# Side-chain replacements in a minibinder against N-formylglutamate amidohydrolase

The target was N-formylglutamate amidohydrolase from Pseudomonas aeruginosa.

Target sequence: GSSSGSRTGPALRQDCLFHPFHQRLTQLLDERQAAGVPTRVVGVHSFTPVYHGRPRPLVAGVLYRNAGAYARRILDGLRRHGLEVAGNQPYAIDPAEDTTVPVHGDARGLEAVLLEIRNDGLRTPDAVYAWAERLYPWL

Starting binder sequence: MFKIIISNDPKNGAFVEFEFQSDENAKRVLMLVLKILGLKKEDIEEIIELLEKALEEKDEELIEELKKLIKKKLAKTEPSPYVFVVSNRQ

Here is the predicted structure of the unmutated complex.
């Protein structure tokens, strides 16, 4: 396998990079690249509908740095169903704090996004499964 | 903090890793990811029941059983290119 592995600078992220969880993800991705397995890294979080007393009408966000085309495909797919969604909302990825997209995805040349889904849209199993159907075609 | 790595690939099969602190929203996100990966609702319910037991009892052996259960169920689904990283960062 080809290994051009550029790991992000260690000074601001050393605690994250040596955490056992991070090491296991690194190992998995190294093995997939060595085996030539096509890979997309998809982080998944939820966020609250109200933040510091202010309602957030966004129902989902697709956070990204390098993978804008991948993020846009997902956003366009969700918007076709009338959903209020946006790129790099409600948060932007901070490379000093987040490793999934910048370290595990972008630094390896892999498509990588972090999905943020407003958690009131996930309160029941049926609502969760509806989100799976909305996302599935565009991932 | 609640973190999960899940993938199911055509060459190496299923991979599951956990780092746990309890969070109801994280369980809902896990259900979402398992459904995207093709699990049936009944299998997801079985997984969530075992997860809840493992968290309540703080039993590392139940965590290993949970990983095995998820891998077993994923072996019956179509492989995908996704490496999902589920977490509950605020």

All structures and binding effects described here were computed, not measured.

(1) In the starting binder, lysine 35 was changed to glutamine and tyrosine 82 to phenylalanine. Lys35, in helix 1, lay against target Tyr129 and Ala132; Tyr82, in strand 3, contacted target Arg40 and Leu139 and hydrogen-bonded to the latter's backbone. Predicted binding was essentially unchanged, and the starting design remained the current lead. Both new side chains kept their packing partners, suggesting that the lysine's charge and the tyrosine's hydrogen bond were dispensable.

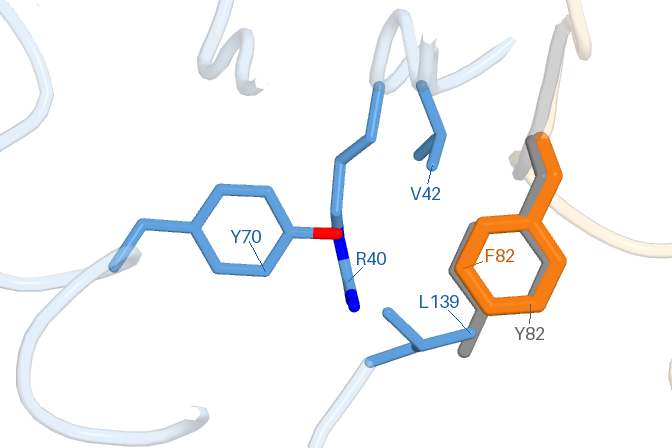
Tyrosine 82 (gray) to phenylalanine (orange), with target Arg40, Val42, Tyr70 and Leu139 (blue). Only one of the repeated predictions is pictured each time, with dashes for its possible hydrogen bonds; the text counts only contacts that most of the models share.

(2) The replacements were serine 7 to glutamate and arginine 28 to tyrosine. Ser7, in strand 1, grazed target Leu28 and Arg32, while Arg28, in helix 1, rested on target Leu122 and Val128. The calculation showed no clear preference, and neither was kept. Glu7 formed a salt bridge with target Arg32, and Tyr28 hydrogen-bonded to the backbone of target Arg123. Lost packing between binder Asp9 and target Arg32 may have offset these additions.

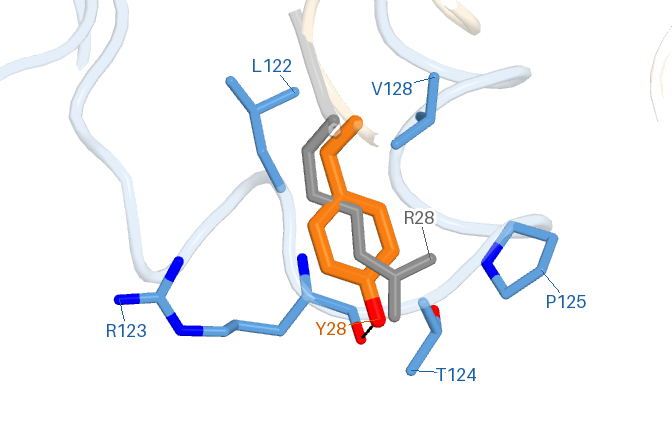
Arginine 28 to tyrosine, with target Leu122, Arg123, Thr124 and Val128.

(3) Arginine 28 to alanine was combined with tyrosine 82 to asparagine, altering side chains that met target Leu122 and Val128, and Arg40 and Leu139, respectively. The predicted effect was neutral. Ala28 scarcely reached the target, whereas Asn82 kept the bond to the Leu139 backbone and added one to target Tyr70. Neither position appeared to need a large side chain.

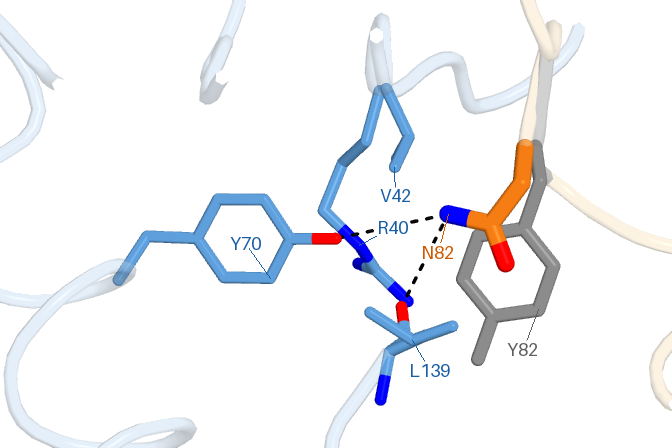
Tyrosine 82 to asparagine, with target Arg40, Val42, Tyr70 and Leu139.

(4) This variant changed arginine 28 to methionine and leucine 32 to serine. Arg28 touched target Leu122 and Val128, and Leu32, one helical turn along, lay against target Trp131, Ala132 and Leu135. It was predicted to bind about as well as the current lead. Met28 added contact with target Thr124, while Ser32 made only glancing contacts. The contacts did not explain why losing the leucine was tolerated.

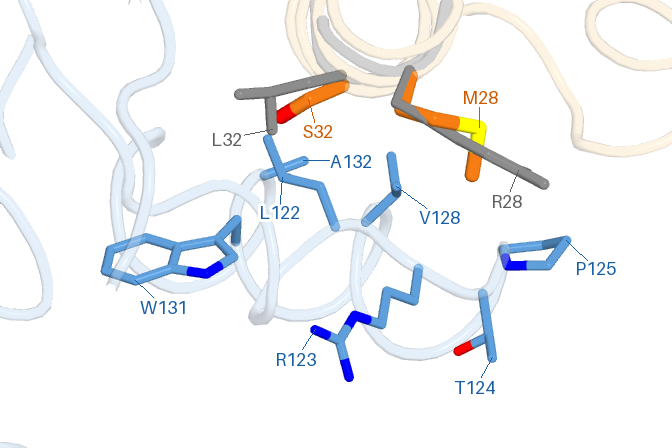
Arginine 28 to methionine and leucine 32 to serine, with target Leu122, Thr124, Val128, Trp131 and Ala132.

(5) Asparagine 12 was changed to histidine and methionine 31 to valine. Asn12, in strand 2, brushed target Glu31 and Ala35; Met31, in helix 1, contacted target Pro125 and Tyr129. Predicted binding stayed about level. His12 remained peripheral, and Val31 met target Val128 and Tyr129, probably exchanging one nonpolar contact for a comparable one.

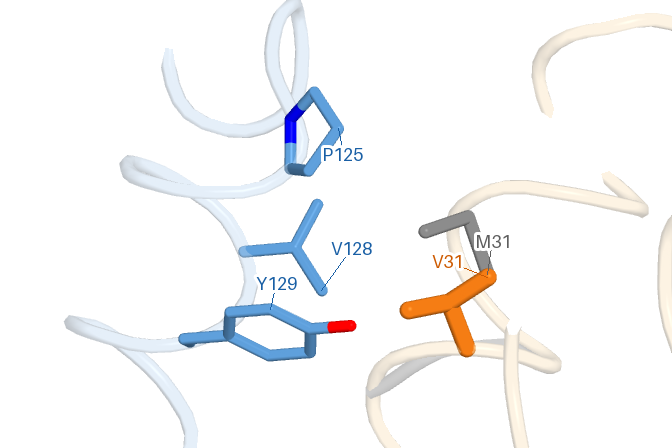
Methionine 31 to valine, with target Pro125, Val128 and Tyr129.

(6) Arginine 28 to asparagine was paired with isoleucine 36 to leucine. Arg28 sat on target Leu122 and Val128, and Ile36, also in helix 1, on target Ala132, Leu135 and Leu139. The pair was neither favored nor disfavored by the calculation. Asn28 hydrogen-bonded to the backbone of target Leu122, and Leu36 kept the isoleucine's partners while adding target Tyr136. This hydrophobic patch seemed to accept either isomer.

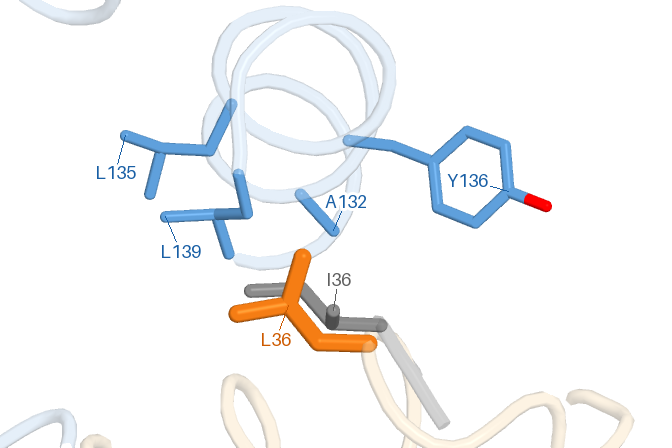
Isoleucine 36 to leucine, with target Ala132, Leu135, Tyr136 and Leu139.

(7) The variant carried glutamate 17 to glutamine and tyrosine 82 to isoleucine. Glu17, in strand 2, formed a salt bridge with target Arg24, and Tyr82 adjoined target Arg40 and Leu139. With predicted binding little changed, the starting design was still the current lead. Gln17 hydrogen-bonded to target Arg24 and touched Phe21, perhaps compensating for the lost charge pair, while Ile82 met target Val42 and Leu139.

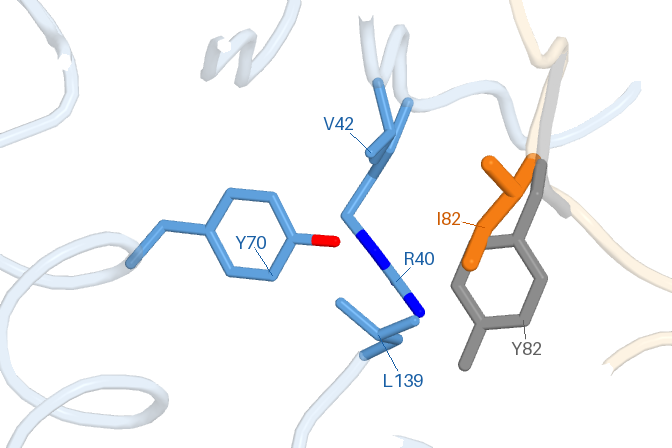
Tyrosine 82 to isoleucine, with target Arg40, Val42, Tyr70 and Leu139.

(8) Glutamate 17 was changed to tyrosine and glutamine 90 to asparagine. Glu17 paired with target Arg24, whereas the C-terminal Gln90 had no stable partner. The variant was predicted to bind better and became the current lead, with both replacements carried forward. Tyr17 spread across target Pro20, Phe21 and Arg24; Asn90 made no persistent contact in this model. An aromatic ring plausibly suited these nonpolar surfaces better than a carboxylate, although the replacements were not tested separately.

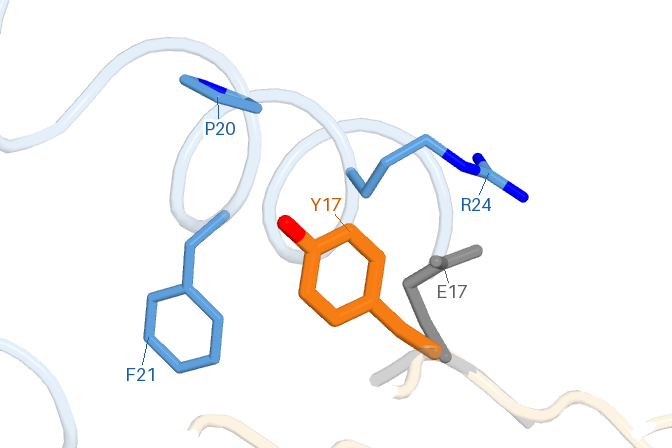
Glutamate 17 to tyrosine, with target Pro20, Phe21 and Arg24.

(9) The replacements were lysine 3 to phenylalanine and valine 85 to proline. Lys3, in strand 1, touched target Phe21; Val85, in strand 3, contacted target Phe21, Leu25 and Thr100 and made backbone hydrogen bonds with Val42 and Val44. The predicted effect was negligible. Phe3 additionally reached target His19. Pro85, lacking an amide hydrogen, lost the backbone bonds but gained packing on target Val41 and Gly43, which may have compensated.

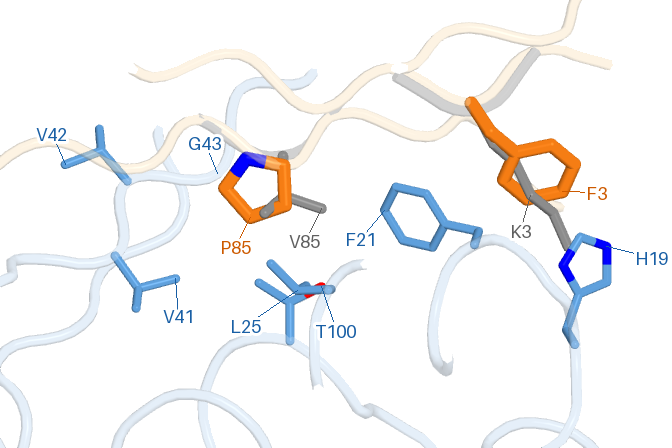
Valine 85 to proline and lysine 3 to phenylalanine, with target His19, Phe21, Leu25, Val41, Gly43 and Thr100.

(10) Serine 7 to isoleucine accompanied phenylalanine 15 to alanine. Ser7 skimmed target Leu28 and Arg32, and Phe15, in strand 2, lay on target Arg24 and Leu28. Predicted binding was reduced, so the current lead stood. Both new residues made only marginal contact, and binder Val83 also lost its packing on target Leu28. Removing the ring probably left that part of the target helix poorly covered, though Ile7 may have contributed.

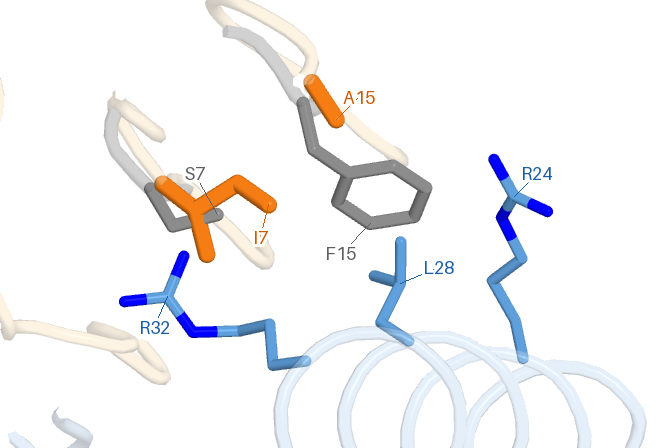
Phenylalanine 15 to alanine and serine 7 to isoleucine, with target Arg24, Leu28 and Arg32.

(11) Glutamate 19 was changed to phenylalanine and asparagine 25 to arginine. In the current lead, Glu19, in strand 2, had no lasting target contact, and Asn25, in helix 1, only brushed target Ser46 and Asn119. The calculation did not distinguish the variant from that design. Neither larger side chain engaged the target further, which likely accounted for the result.

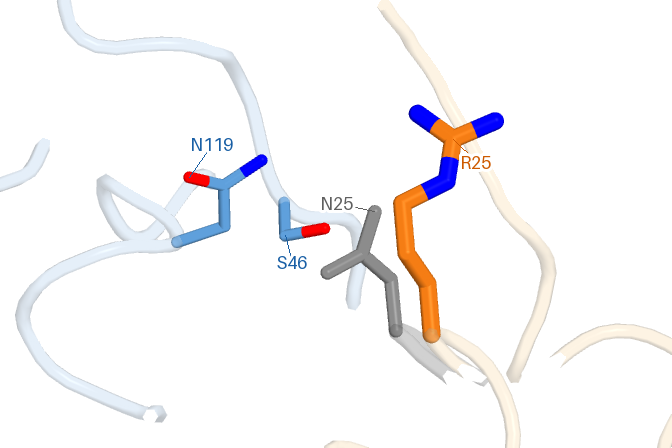
Asparagine 25 to arginine, with target Ser46 and Asn119.

(12) Two loop residues were altered, proline 81 to isoleucine and arginine 89 to threonine. The Pro81 backbone hydrogen-bonded to target Arg32 and Arg40; Arg89 bonded to target His45 and formed a salt bridge with Asp98. Predicted binding was about the same. Ile81 preserved the backbone bonds and lay against target Pro38 and Arg40, while Thr89 largely withdrew. The salt bridge was apparently either minor or offset by the new packing.

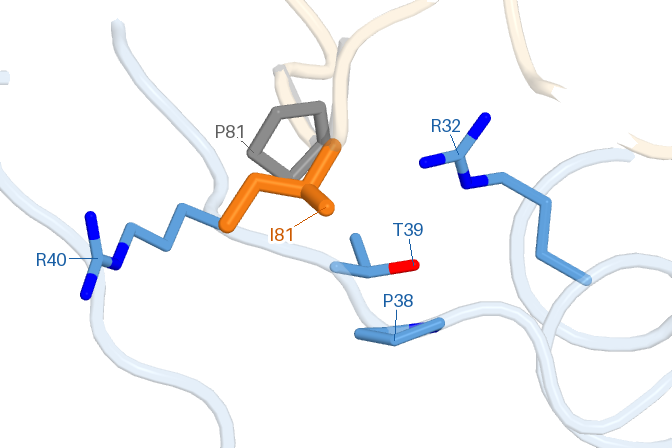
Proline 81 to isoleucine, with target Arg32, Pro38, Thr39 and Arg40.

(13) This variant combined proline 10 to glutamine with lysine 35 to serine. Pro10, in a loop, grazed target Val37, and Lys35 contacted target Tyr129 and Ala132. No appreciable change in binding was predicted. Gln10 found no stable partner and Ser35 retained only target Tyr129, again suggesting that position 35 made few demands.

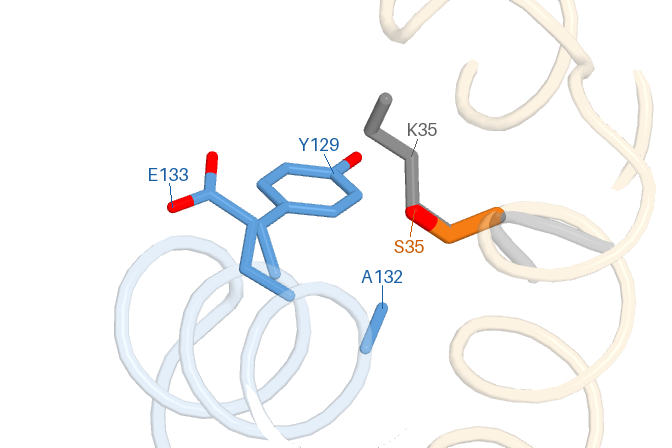
Lysine 35 to serine, with target Tyr129, Ala132 and Glu133.

(14) The replacements were tyrosine 17 to glutamine and lysine 35 to glutamine. Tyr17 covered target Pro20, Phe21 and Arg24, and Lys35 met target Tyr129 and Ala132. The variant was disfavored by the calculation and was not kept. Gln17 held only target Arg24, whereas Gln35 retained the lysine's partners. Because Gln35 had been tolerated in variant 1, loss of the aromatic ring was the likelier cause.

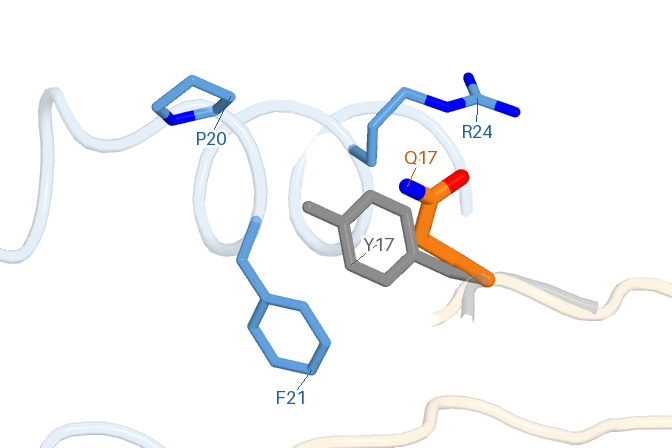
Tyrosine 17 to glutamine, with target Pro20, Phe21 and Arg24.

(15) Lysine 11 was changed to phenylalanine and tyrosine 17 to histidine. Lys11, in a loop, touched target Ala35 and Val37 and hydrogen-bonded to the Ala35 backbone; Tyr17 spanned target Pro20, Phe21 and Arg24. The predicted effect was negative. Phe11 kept only target Val37, and His17 no longer reached target Pro20. The smaller ring at position 17, the lost hydrogen bond at position 11, or both could have been responsible.

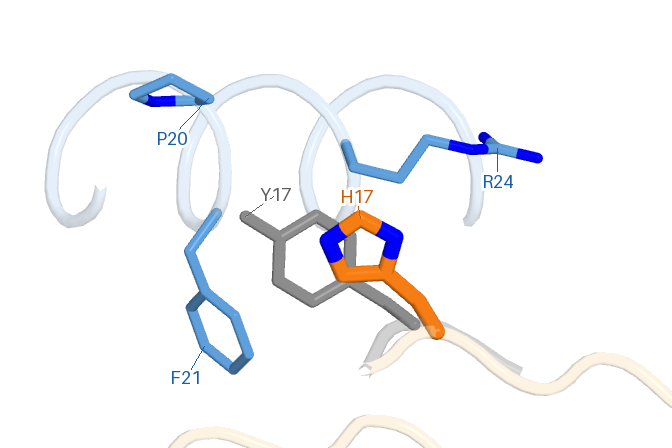
Tyrosine 17 to histidine, with target Pro20, Phe21 and Arg24.

(16) Lysine 3 to arginine was paired with tyrosine 82 to isoleucine. Lys3 rested on target Phe21, and Tyr82 on target Arg40 and Leu139. Predicted binding was improved, and the variant became the current lead. Arg3 reached target His19 as well as Phe21, while Ile82, a branched residue suited to strands, met the nonpolar target Val42 and Leu139. Better packing at either site may have helped, but neither could be credited alone: similar contacts had appeared in variants 7 and 9, alongside other replacements, without benefit.

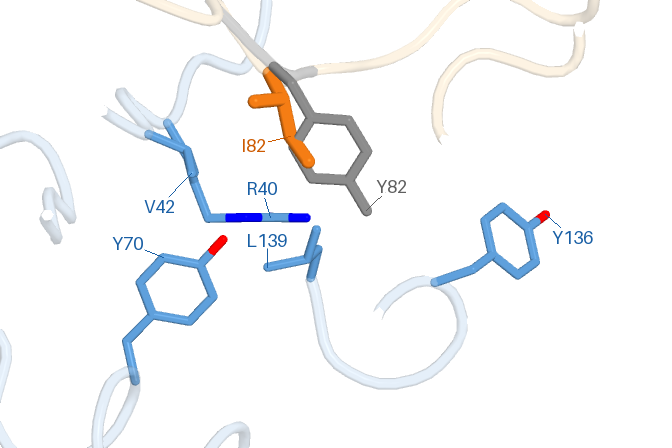
Tyrosine 82 to isoleucine, with target Arg40, Val42, Tyr70, Tyr136 and Leu139.

(17) The variant carried leucine 32 to lysine and proline 81 to alanine. Leu32 sat among target Val128, Trp131, Ala132 and Leu135; Pro81 touched target Pro38 and bonded through its backbone to Arg32 and Arg40. It was predicted to bind far worse and was discarded. Lys32 contacted only target Ile117 and Val128, and Ala81 kept only the bond to target Arg40. Since serine had been tolerated at position 32, placing a charge in this hydrophobic pocket probably mattered more than losing leucine, although Ala81 may have added to the penalty.

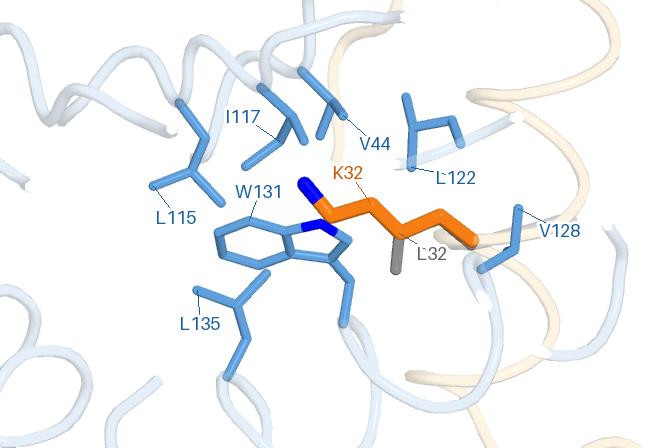
Leucine 32 to lysine, with target Ile117, Val128, Trp131 and Leu135.

(18) In strand 1, isoleucine 4 was changed to leucine and serine 7 to proline. Ile4 lightly touched target Phe21, as Ser7 did target Leu28 and Arg32. The calculation disfavored the pair. Neither new residue held a target contact, and nearby binder Asp9 and Lys11 lost their respective salt bridge to target Arg32 and hydrogen bond to target Ala35. Proline may have distorted the strand and the following loop.

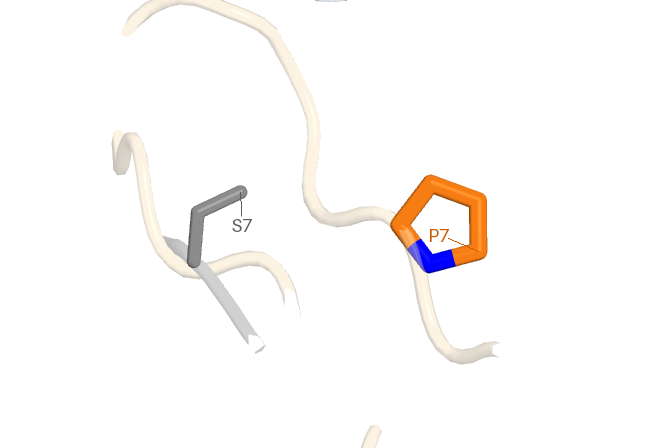
Serine 7 to proline, with the previous binder superimposed on the new pose.

The best design overall was variant 16, which was predicted to bind far better than the starting binder, with a confidently modelled interface. It carried lysine 3 to arginine, glutamate 17 to tyrosine, tyrosine 82 to isoleucine and glutamine 90 to asparagine.

Final binder sequence: MFRIIISNDPKNGAFVYFEFQSDENAKRVLMLVLKILGLKKEDIEEIIELLEKALEEKDEELIEELKKLIKKKLAKTEPSPIVFVVSNRN

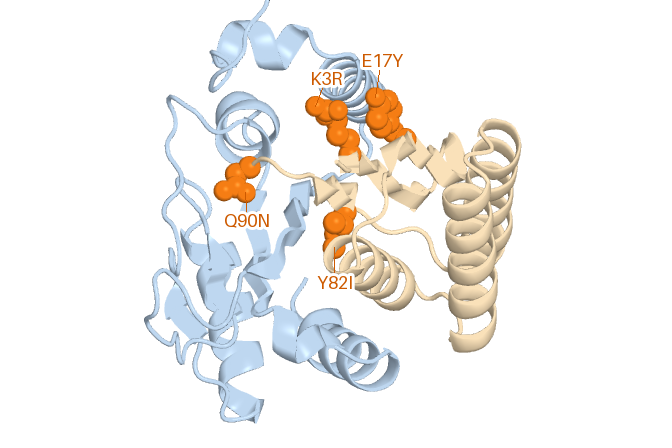
The final complex, with the target pale blue, the binder pale orange and side chains that differ from the start as orange spheres.

Taken together, the predictions favored a binder that paired strand 3 with the backbone of target Arg40, Val42 and Val44 and covered nonpolar surfaces on either side. Hydrophobic Ile82, Val83, Phe84 and Val85 lined that strand, and in the final model Asn90 bonded through its backbone to target Thr99 and Thr100. On one side, the calculation preferred large aromatic residues at binder positions 15 and 17, over target Pro20, Phe21, Arg24 and Leu28, with binder Arg3 alongside. On the other, binder Leu32 and Ile36 supplied aliphatic packing around target Ala132 and Leu135. Binder Asp9 and Lys11 provided polar contacts to target Arg32 and Ala35, while positions 28 and 35 accepted varied side chains.

The changes to avoid, each inferred from paired replacements, were above all lysine at position 32, together with alanine at 81, and then smaller residues at 15 or 17, proline at 7 and possibly loss of the hydrogen-bond donor at 11.